# An antibody Fv against a bacterial integron cassette protein

The antibody covers a surface of the integron cassette protein that has two parts. A loop and short helix present phenylalanine, alanine, proline and leucine, interspersed with polar residues, mainly to the heavy chain. Beside them, an aspartate-rich stretch of strand faces the light chain.

Target sequence: MTLLTRGENTSIAEVTGISAIGLWLVAADREYFVPFADYPDFLQATVAQIYRVENPSPTQLYWPDLDVDIDLNALQEPERFPLVFQR

Starting Fv: VH: QVQLVQSGAEVKKPGASVKVSCKASGYTFSDHLINWMRQAPGQGLEWMGWIIPLYGLTTYADKFQGRVTFTLDTSISTAYMELSRLRSDDTAVYYCARSTSLRPSSYRAFDIWGQGTLVTVSS VL: DVVMTQSPLSLPVTLGQPASISCRSSQSLMTFSGRTFLHWYLQKPGQSPQLLIYLVSKRFSGVPDRFSGSGSGTDFTLKISRVEAEDVGVYYCMQSRFLPYTFGQGTKLEIK

All structures and binding outcomes here are computed predictions, and none has been measured. Antibody residues carry the prefix H: (heavy) or L: (light), and target residues carry none. Numbering runs sequentially along each chain and follows no antibody scheme. Each mutant is built from, and compared with, the best design so far, called the parent sequence.

## The third loops and target D69

The first mutant combines H:R103Q in CDR-H3 with L:R97Y in CDR-L3. Relative to the parent sequence, it is predicted to bind better. H:103 stays marginal, grazing D41 instead of Q44, while L:97 trades a salt bridge with D69 for packing against it. CDR-L1 also adjusts: L:T31 and L:S33 give up hydrogen bonds to D67, and L:F32 and L:S33 gain bonds to D69. This network may outweigh the lost charge pair, though neither change can be credited alone. Both are carried forward.

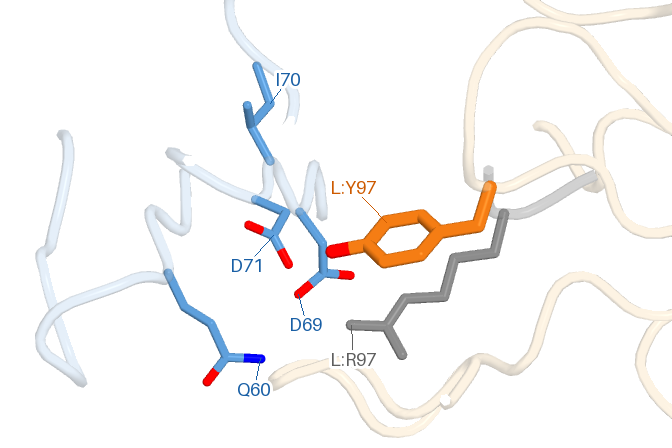
L:R97Y beside Q60, D69, I70 and D71, with the old side chain gray, the new one orange and target residues blue. These views use one predicted model apiece and draw its polar contacts as dashes; the description keeps to bonds found in a majority of the models.

## CDR-H2 and its neighbours

For H:L57V, the predicted consequence is a loss of binding. Leucine spans F36, A37 and L43, whereas valine, one carbon shorter, reaches only A37. This hydrophobic patch seems to reward reach as well as nonpolar character, and leucine stays.

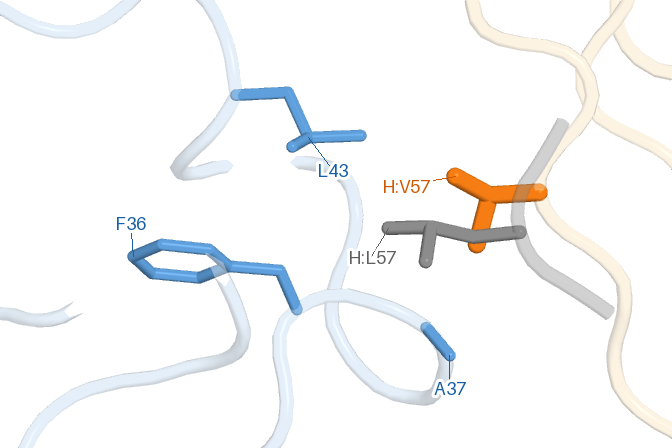
H:L57V with target F36, A37 and L43.

When H:I52W, H:T59K, L:T31N and L:F32R are introduced, the modelled complex is about as tight as before. The pose shifts. Tryptophan covers L43 and Q44 instead of P40 and L43, and lysine replaces threonine's hydrogen bonds with A37 packing and a D38 salt bridge. Asparagine bonds to D67, and arginine preserves phenylalanine's contacts. However, H:W50 and H:Y55 lose hydrogen bonds to the target backbone. Gains and losses may cancel, and none of the changes is kept.

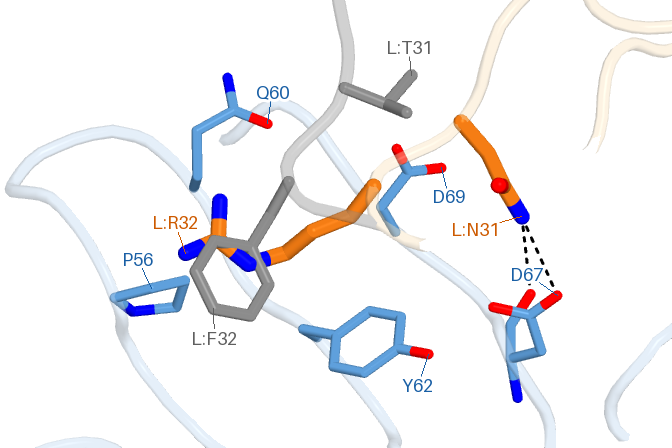
L:F32R and L:T31N with target P56, Y62, D67 and D69.

The variant carrying H:L57H, H:T58P, H:L102H and L:L99Y is predicted to bind far less strongly. It has no reliable pose, so new contacts cannot explain the result. A polar histidine on the hydrophobic patch and a proline constraining the backbone are plausible liabilities, but the four changes cannot be separated. All are dropped.

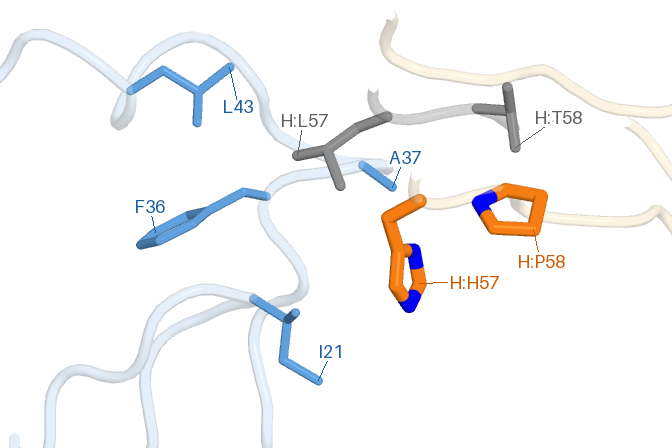
H:L57H and H:T58P with target F36, A37 and L43.

## CDR-L1 and CDR-H2, on either side of the site

With H:L54I and L:S33R, the computed binding outlook is negative. Isoleucine makes fuller contact with Q44, but arginine keeps only serine's packing against Y62 and forfeits both hydrogen bonds to D69. H:Y55 and H:L57 also lose contacts with L43. A positive charge near acidic residues does not guarantee a salt bridge. The parent sequence stands.

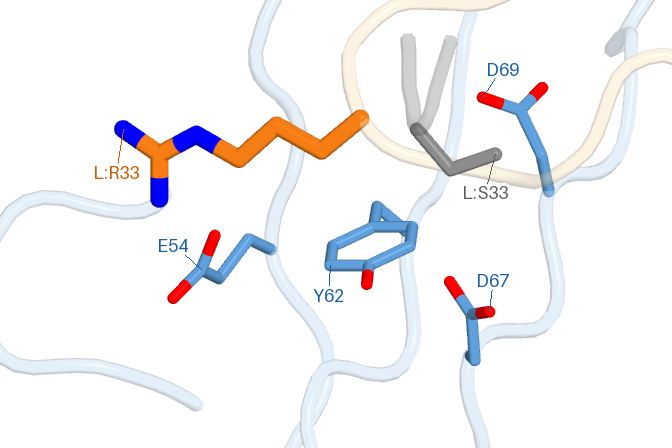
L:S33R with target E54, Y62, D67 and D69.

The L:S33T mutant is expected to bind less tightly than the parent sequence. Threonine retains a hydroxyl, yet both D69 bonds disappear, along with the D69 contacts of L:F32 and L:Y97. Since arginine also loses serine's bonds, the likely lesson is that this network has little room for a larger side chain. Serine stays.

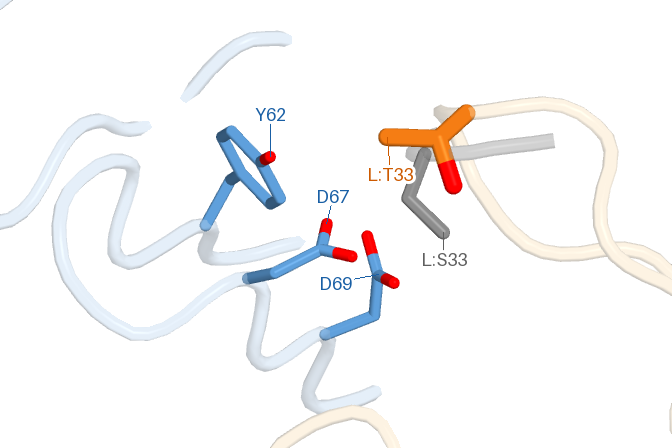
L:S33T with target Y62, D67 and D69.

Relative to the parent sequence, H:L57E is predicted to bind far worse. Glutamate only brushes A37, abandoning F36 and L43. Like valine it loses packing, and the cost of placing a charge on a nonpolar patch may explain why it fares worse still. It is discarded.

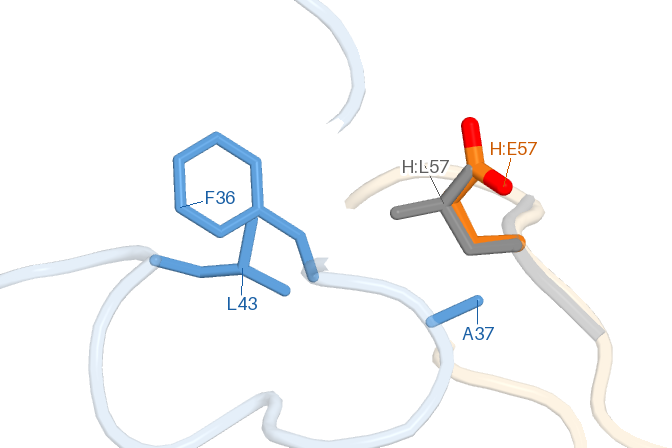
H:L57E with target F36, A37 and L43.

For L:F32Y, the predicted consequence is a gain in binding. Tyrosine lies against P56 and Y62 and keeps the backbone hydrogen bond with D69, just as phenylalanine does. The new contact is elsewhere, a hydrogen bond from L:Y97 to the D71 backbone, so the added hydroxyl may help indirectly by altering how the light chain sits. L:Y32 joins the parent sequence.

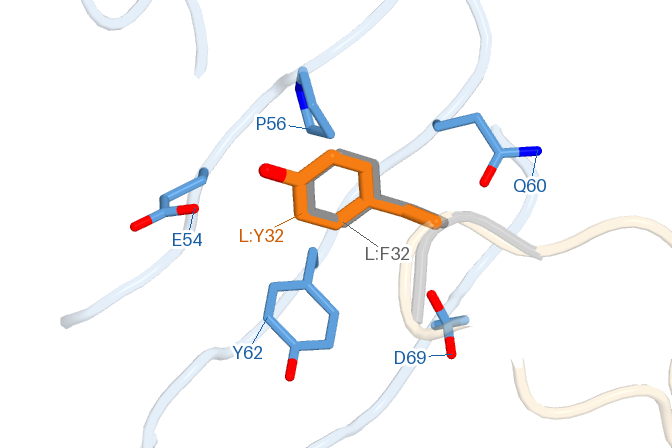
L:F32Y with target P56, Q60, Y62 and D69.

## CDR-H3 and the residues around D41 and D67

When H:L102F and H:S105G are introduced, the modelled complex is much weaker. In the parent, the leucine lightly touches P40 and Q44, and the serine grazes D67. The mutant settles into no dependable pose, leaving the cause open, although glycine could make the loop too flexible. The pair is dropped.

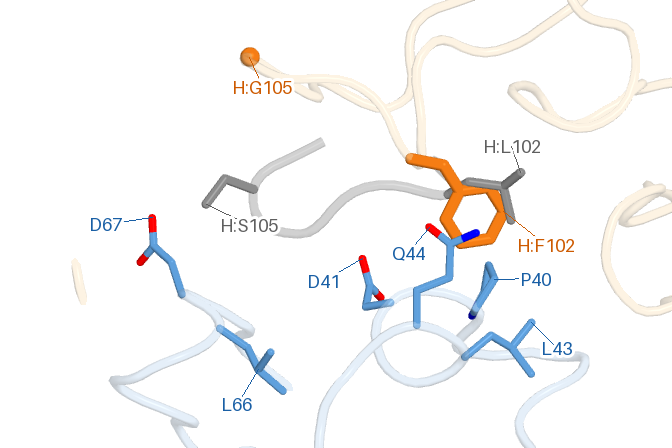
H:L102F and H:S105G laid onto the earlier design's pose, with target P40, Q44 and D67.

The variant with H:T58I and H:R108Y is predicted to bind about as strongly as its parent. H:58 remains at the fringe of A37. Tyrosine replaces the D41 salt bridge with a hydrogen bond and packing against P40 and D41, apparently an even trade. Neither change is adopted.

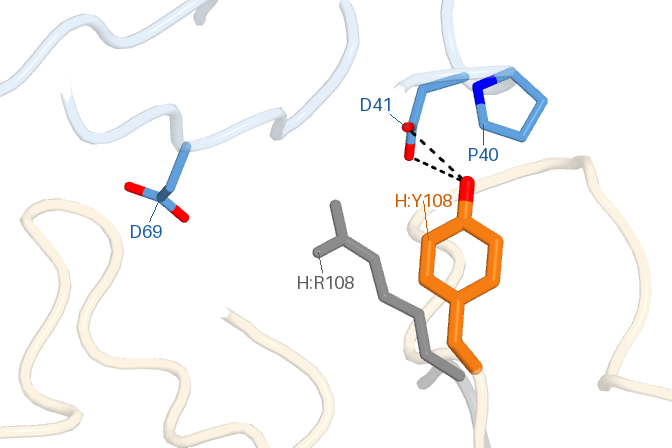
H:R108Y with target P40, D41 and D69.

With H:P104Y and L:R35I, the computed outlook is strongly negative, and no trustworthy pose emerges. In the parent, L:R35 holds D67 through a salt bridge and a hydrogen bond to its backbone, neither of which an isoleucine side chain can supply. Replacing the proline, which only skims L66, might also reshape CDR-H3. Both changes are rejected.

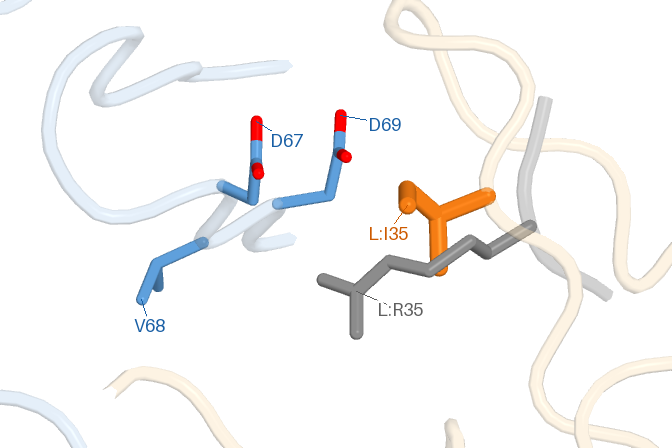
L:R35I with target D67, V68 and D69.

## The light-chain rings over the strands

The mutant with L:Y32F and L:Y97G is expected to bind far less tightly than the parent sequence. Phenylalanine keeps the local contacts, but glycine loses the packing against D69 and D71 and the bond to the D71 backbone. L:F98 also leaves D71, and H:L57 leaves L43. Reversing the earlier gain at L:32 presumably costs something, but the size of the drop suggests that L:Y97 matters too. Both tyrosines stay.

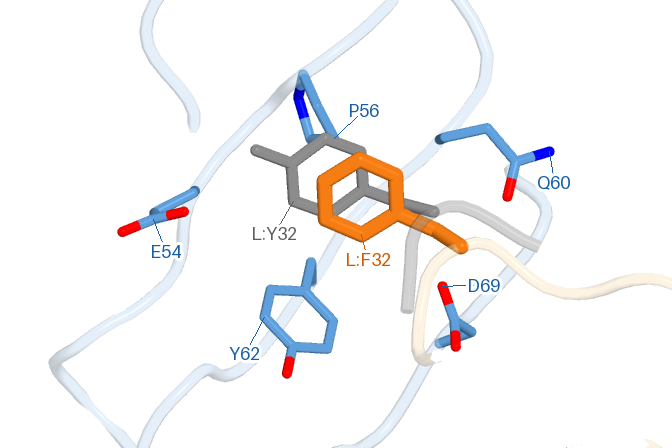
L:Y32F with target P56, Y62 and D69.

Relative to the parent sequence, H:I52V with L:Y32F is predicted to bind worse. Valine holds P40 and L43 but no longer reaches A37, and H:Y55 loses its bond to L43. L:Y97 loses its D71 contacts, supporting the idea that L:Y32 helps position it. Neither change is kept.

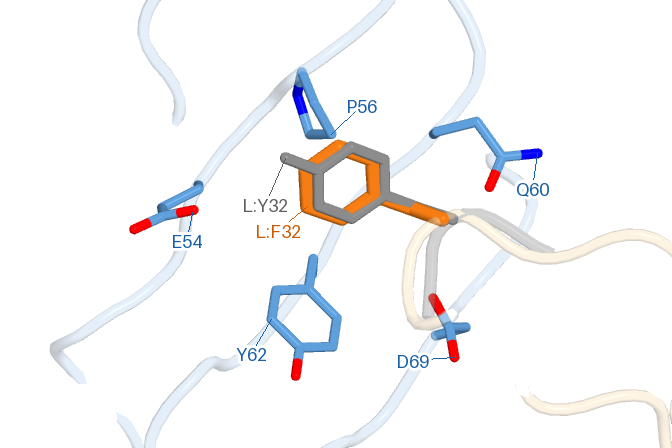
L:Y32F with target E54, P56, Q60, Y62 and D69.

## Contacts across the helix and the acidic strand

For H:L54E, H:L102F, L:R35K and L:F37Y together, the predicted consequence is a gain. H:F102 rests against P40 and Q44, which leucine only grazes, and L:K35 preserves both of arginine's interactions with D67. H:E54 and L:Y37 make no lasting target contact, and H:Y55 loses its bond to L43. Better helix packing is a plausible explanation, though it is not isolated. The result also suggests that the earlier loss with H:L102F involves H:S105G or that particular pairing. All four changes are carried forward.

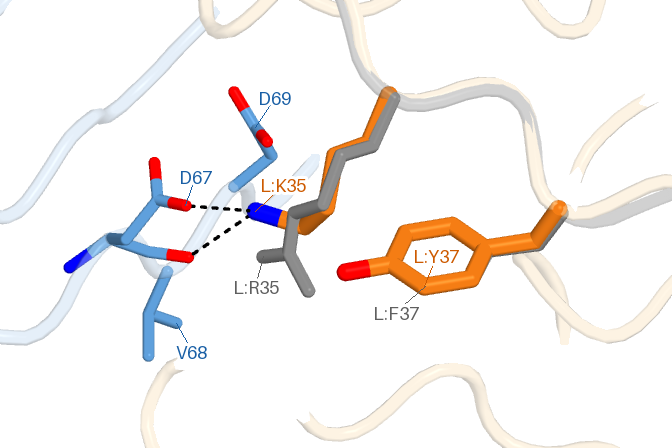
L:R35K and L:F37Y with target D67, V68 and D69.

When L:Y97G and L:L99H are introduced, the modelled complex is much weaker. Histidine meets D38 as leucine does, and L:T31 gains a bond to D69, but glycine again gives up D69 and D71. A second large loss involving L:Y97G points toward the missing ring. The parent sequence is retained.

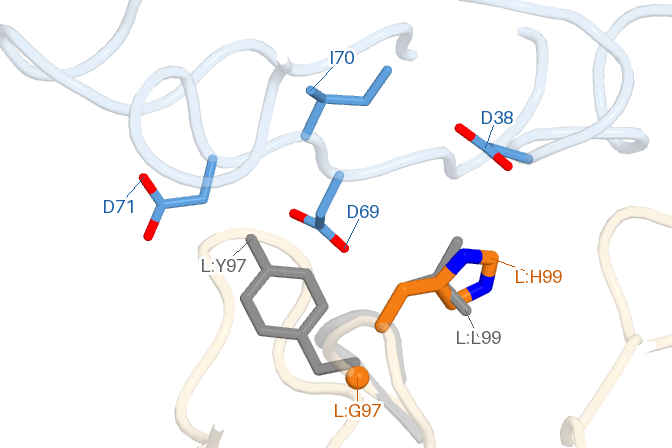
L:Y97G and L:L99H with target D38, D69, I70 and D71.

The variant with L:Y32T and L:K35S is predicted to bind far less strongly and is discarded. With no credible pose, only the parent's contacts offer clues: threonine lacks the bulk that covers P56 and Y62, and serine lacks the charge and reach that engage D67.

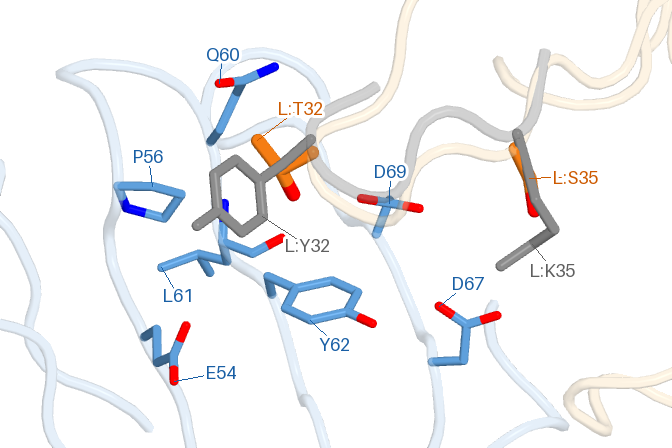
L:Y32T and L:K35S laid onto the earlier design's pose, with target P56, Y62, D67 and D69.

## The whole interface

The best design carries H:L54E, H:L102F, H:R103Q, L:F32Y, L:R35K, L:F37Y and L:R97Y. It is predicted to bind far better than the starting Fv, with a confidently modelled interface.

Final Fv: VH: QVQLVQSGAEVKKPGASVKVSCKASGYTFSDHLINWMRQAPGQGLEWMGWIIPEYGLTTYADKFQGRVTFTLDTSISTAYMELSRLRSDDTAVYYCARSTSFQPSSYRAFDIWGQGTLVTVSS VL: DVVMTQSPLSLPVTLGQPASISCRSSQSLMTYSGKTYLHWYLQKPGQSPQLLIYLVSKRFSGVPDRFSGSGSGTDFTLKISRVEAEDVGVYYCMQSYFLPYTFGQGTKLEIK

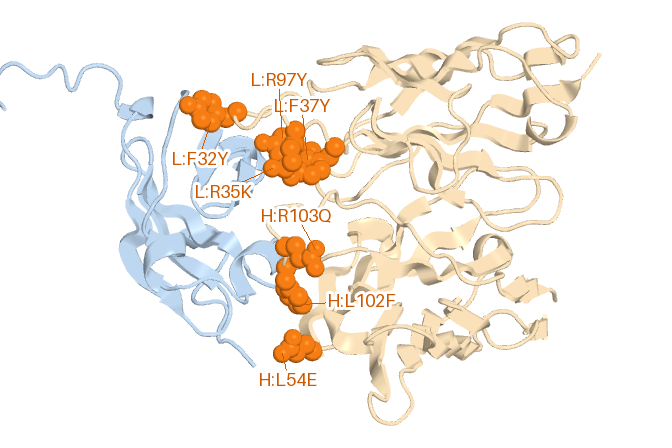
The final complex, with the target pale blue, the antibody pale orange and side chains that differ from the start as orange spheres.

Over the loop and helix, the predictions favor nonpolar side chains with enough reach. The clearest case is H:L57 across F36, A37 and L43, alongside H:W50, H:I52 and H:F102 around P40. H:T59 adds hydrogen bonds, and D41 appears to accept either arginine or tyrosine at H:108.

Along the strands, they favor tyrosine at L:32 over P56 and Y62, a small serine at L:33 bonding to D69, lysine or arginine at L:35 for D67, and tyrosine at L:97 against D69 and D71.

They disfavor a shorter or acidic residue at H:57 and a larger one at L:33. On the less direct evidence of combined changes, they also disfavor small side chains at L:32 and L:97 and loss of the positive charge at L:35. Although this surface is acidic, well-placed hydrogen bonds and packing appear to count for more than added positive charge.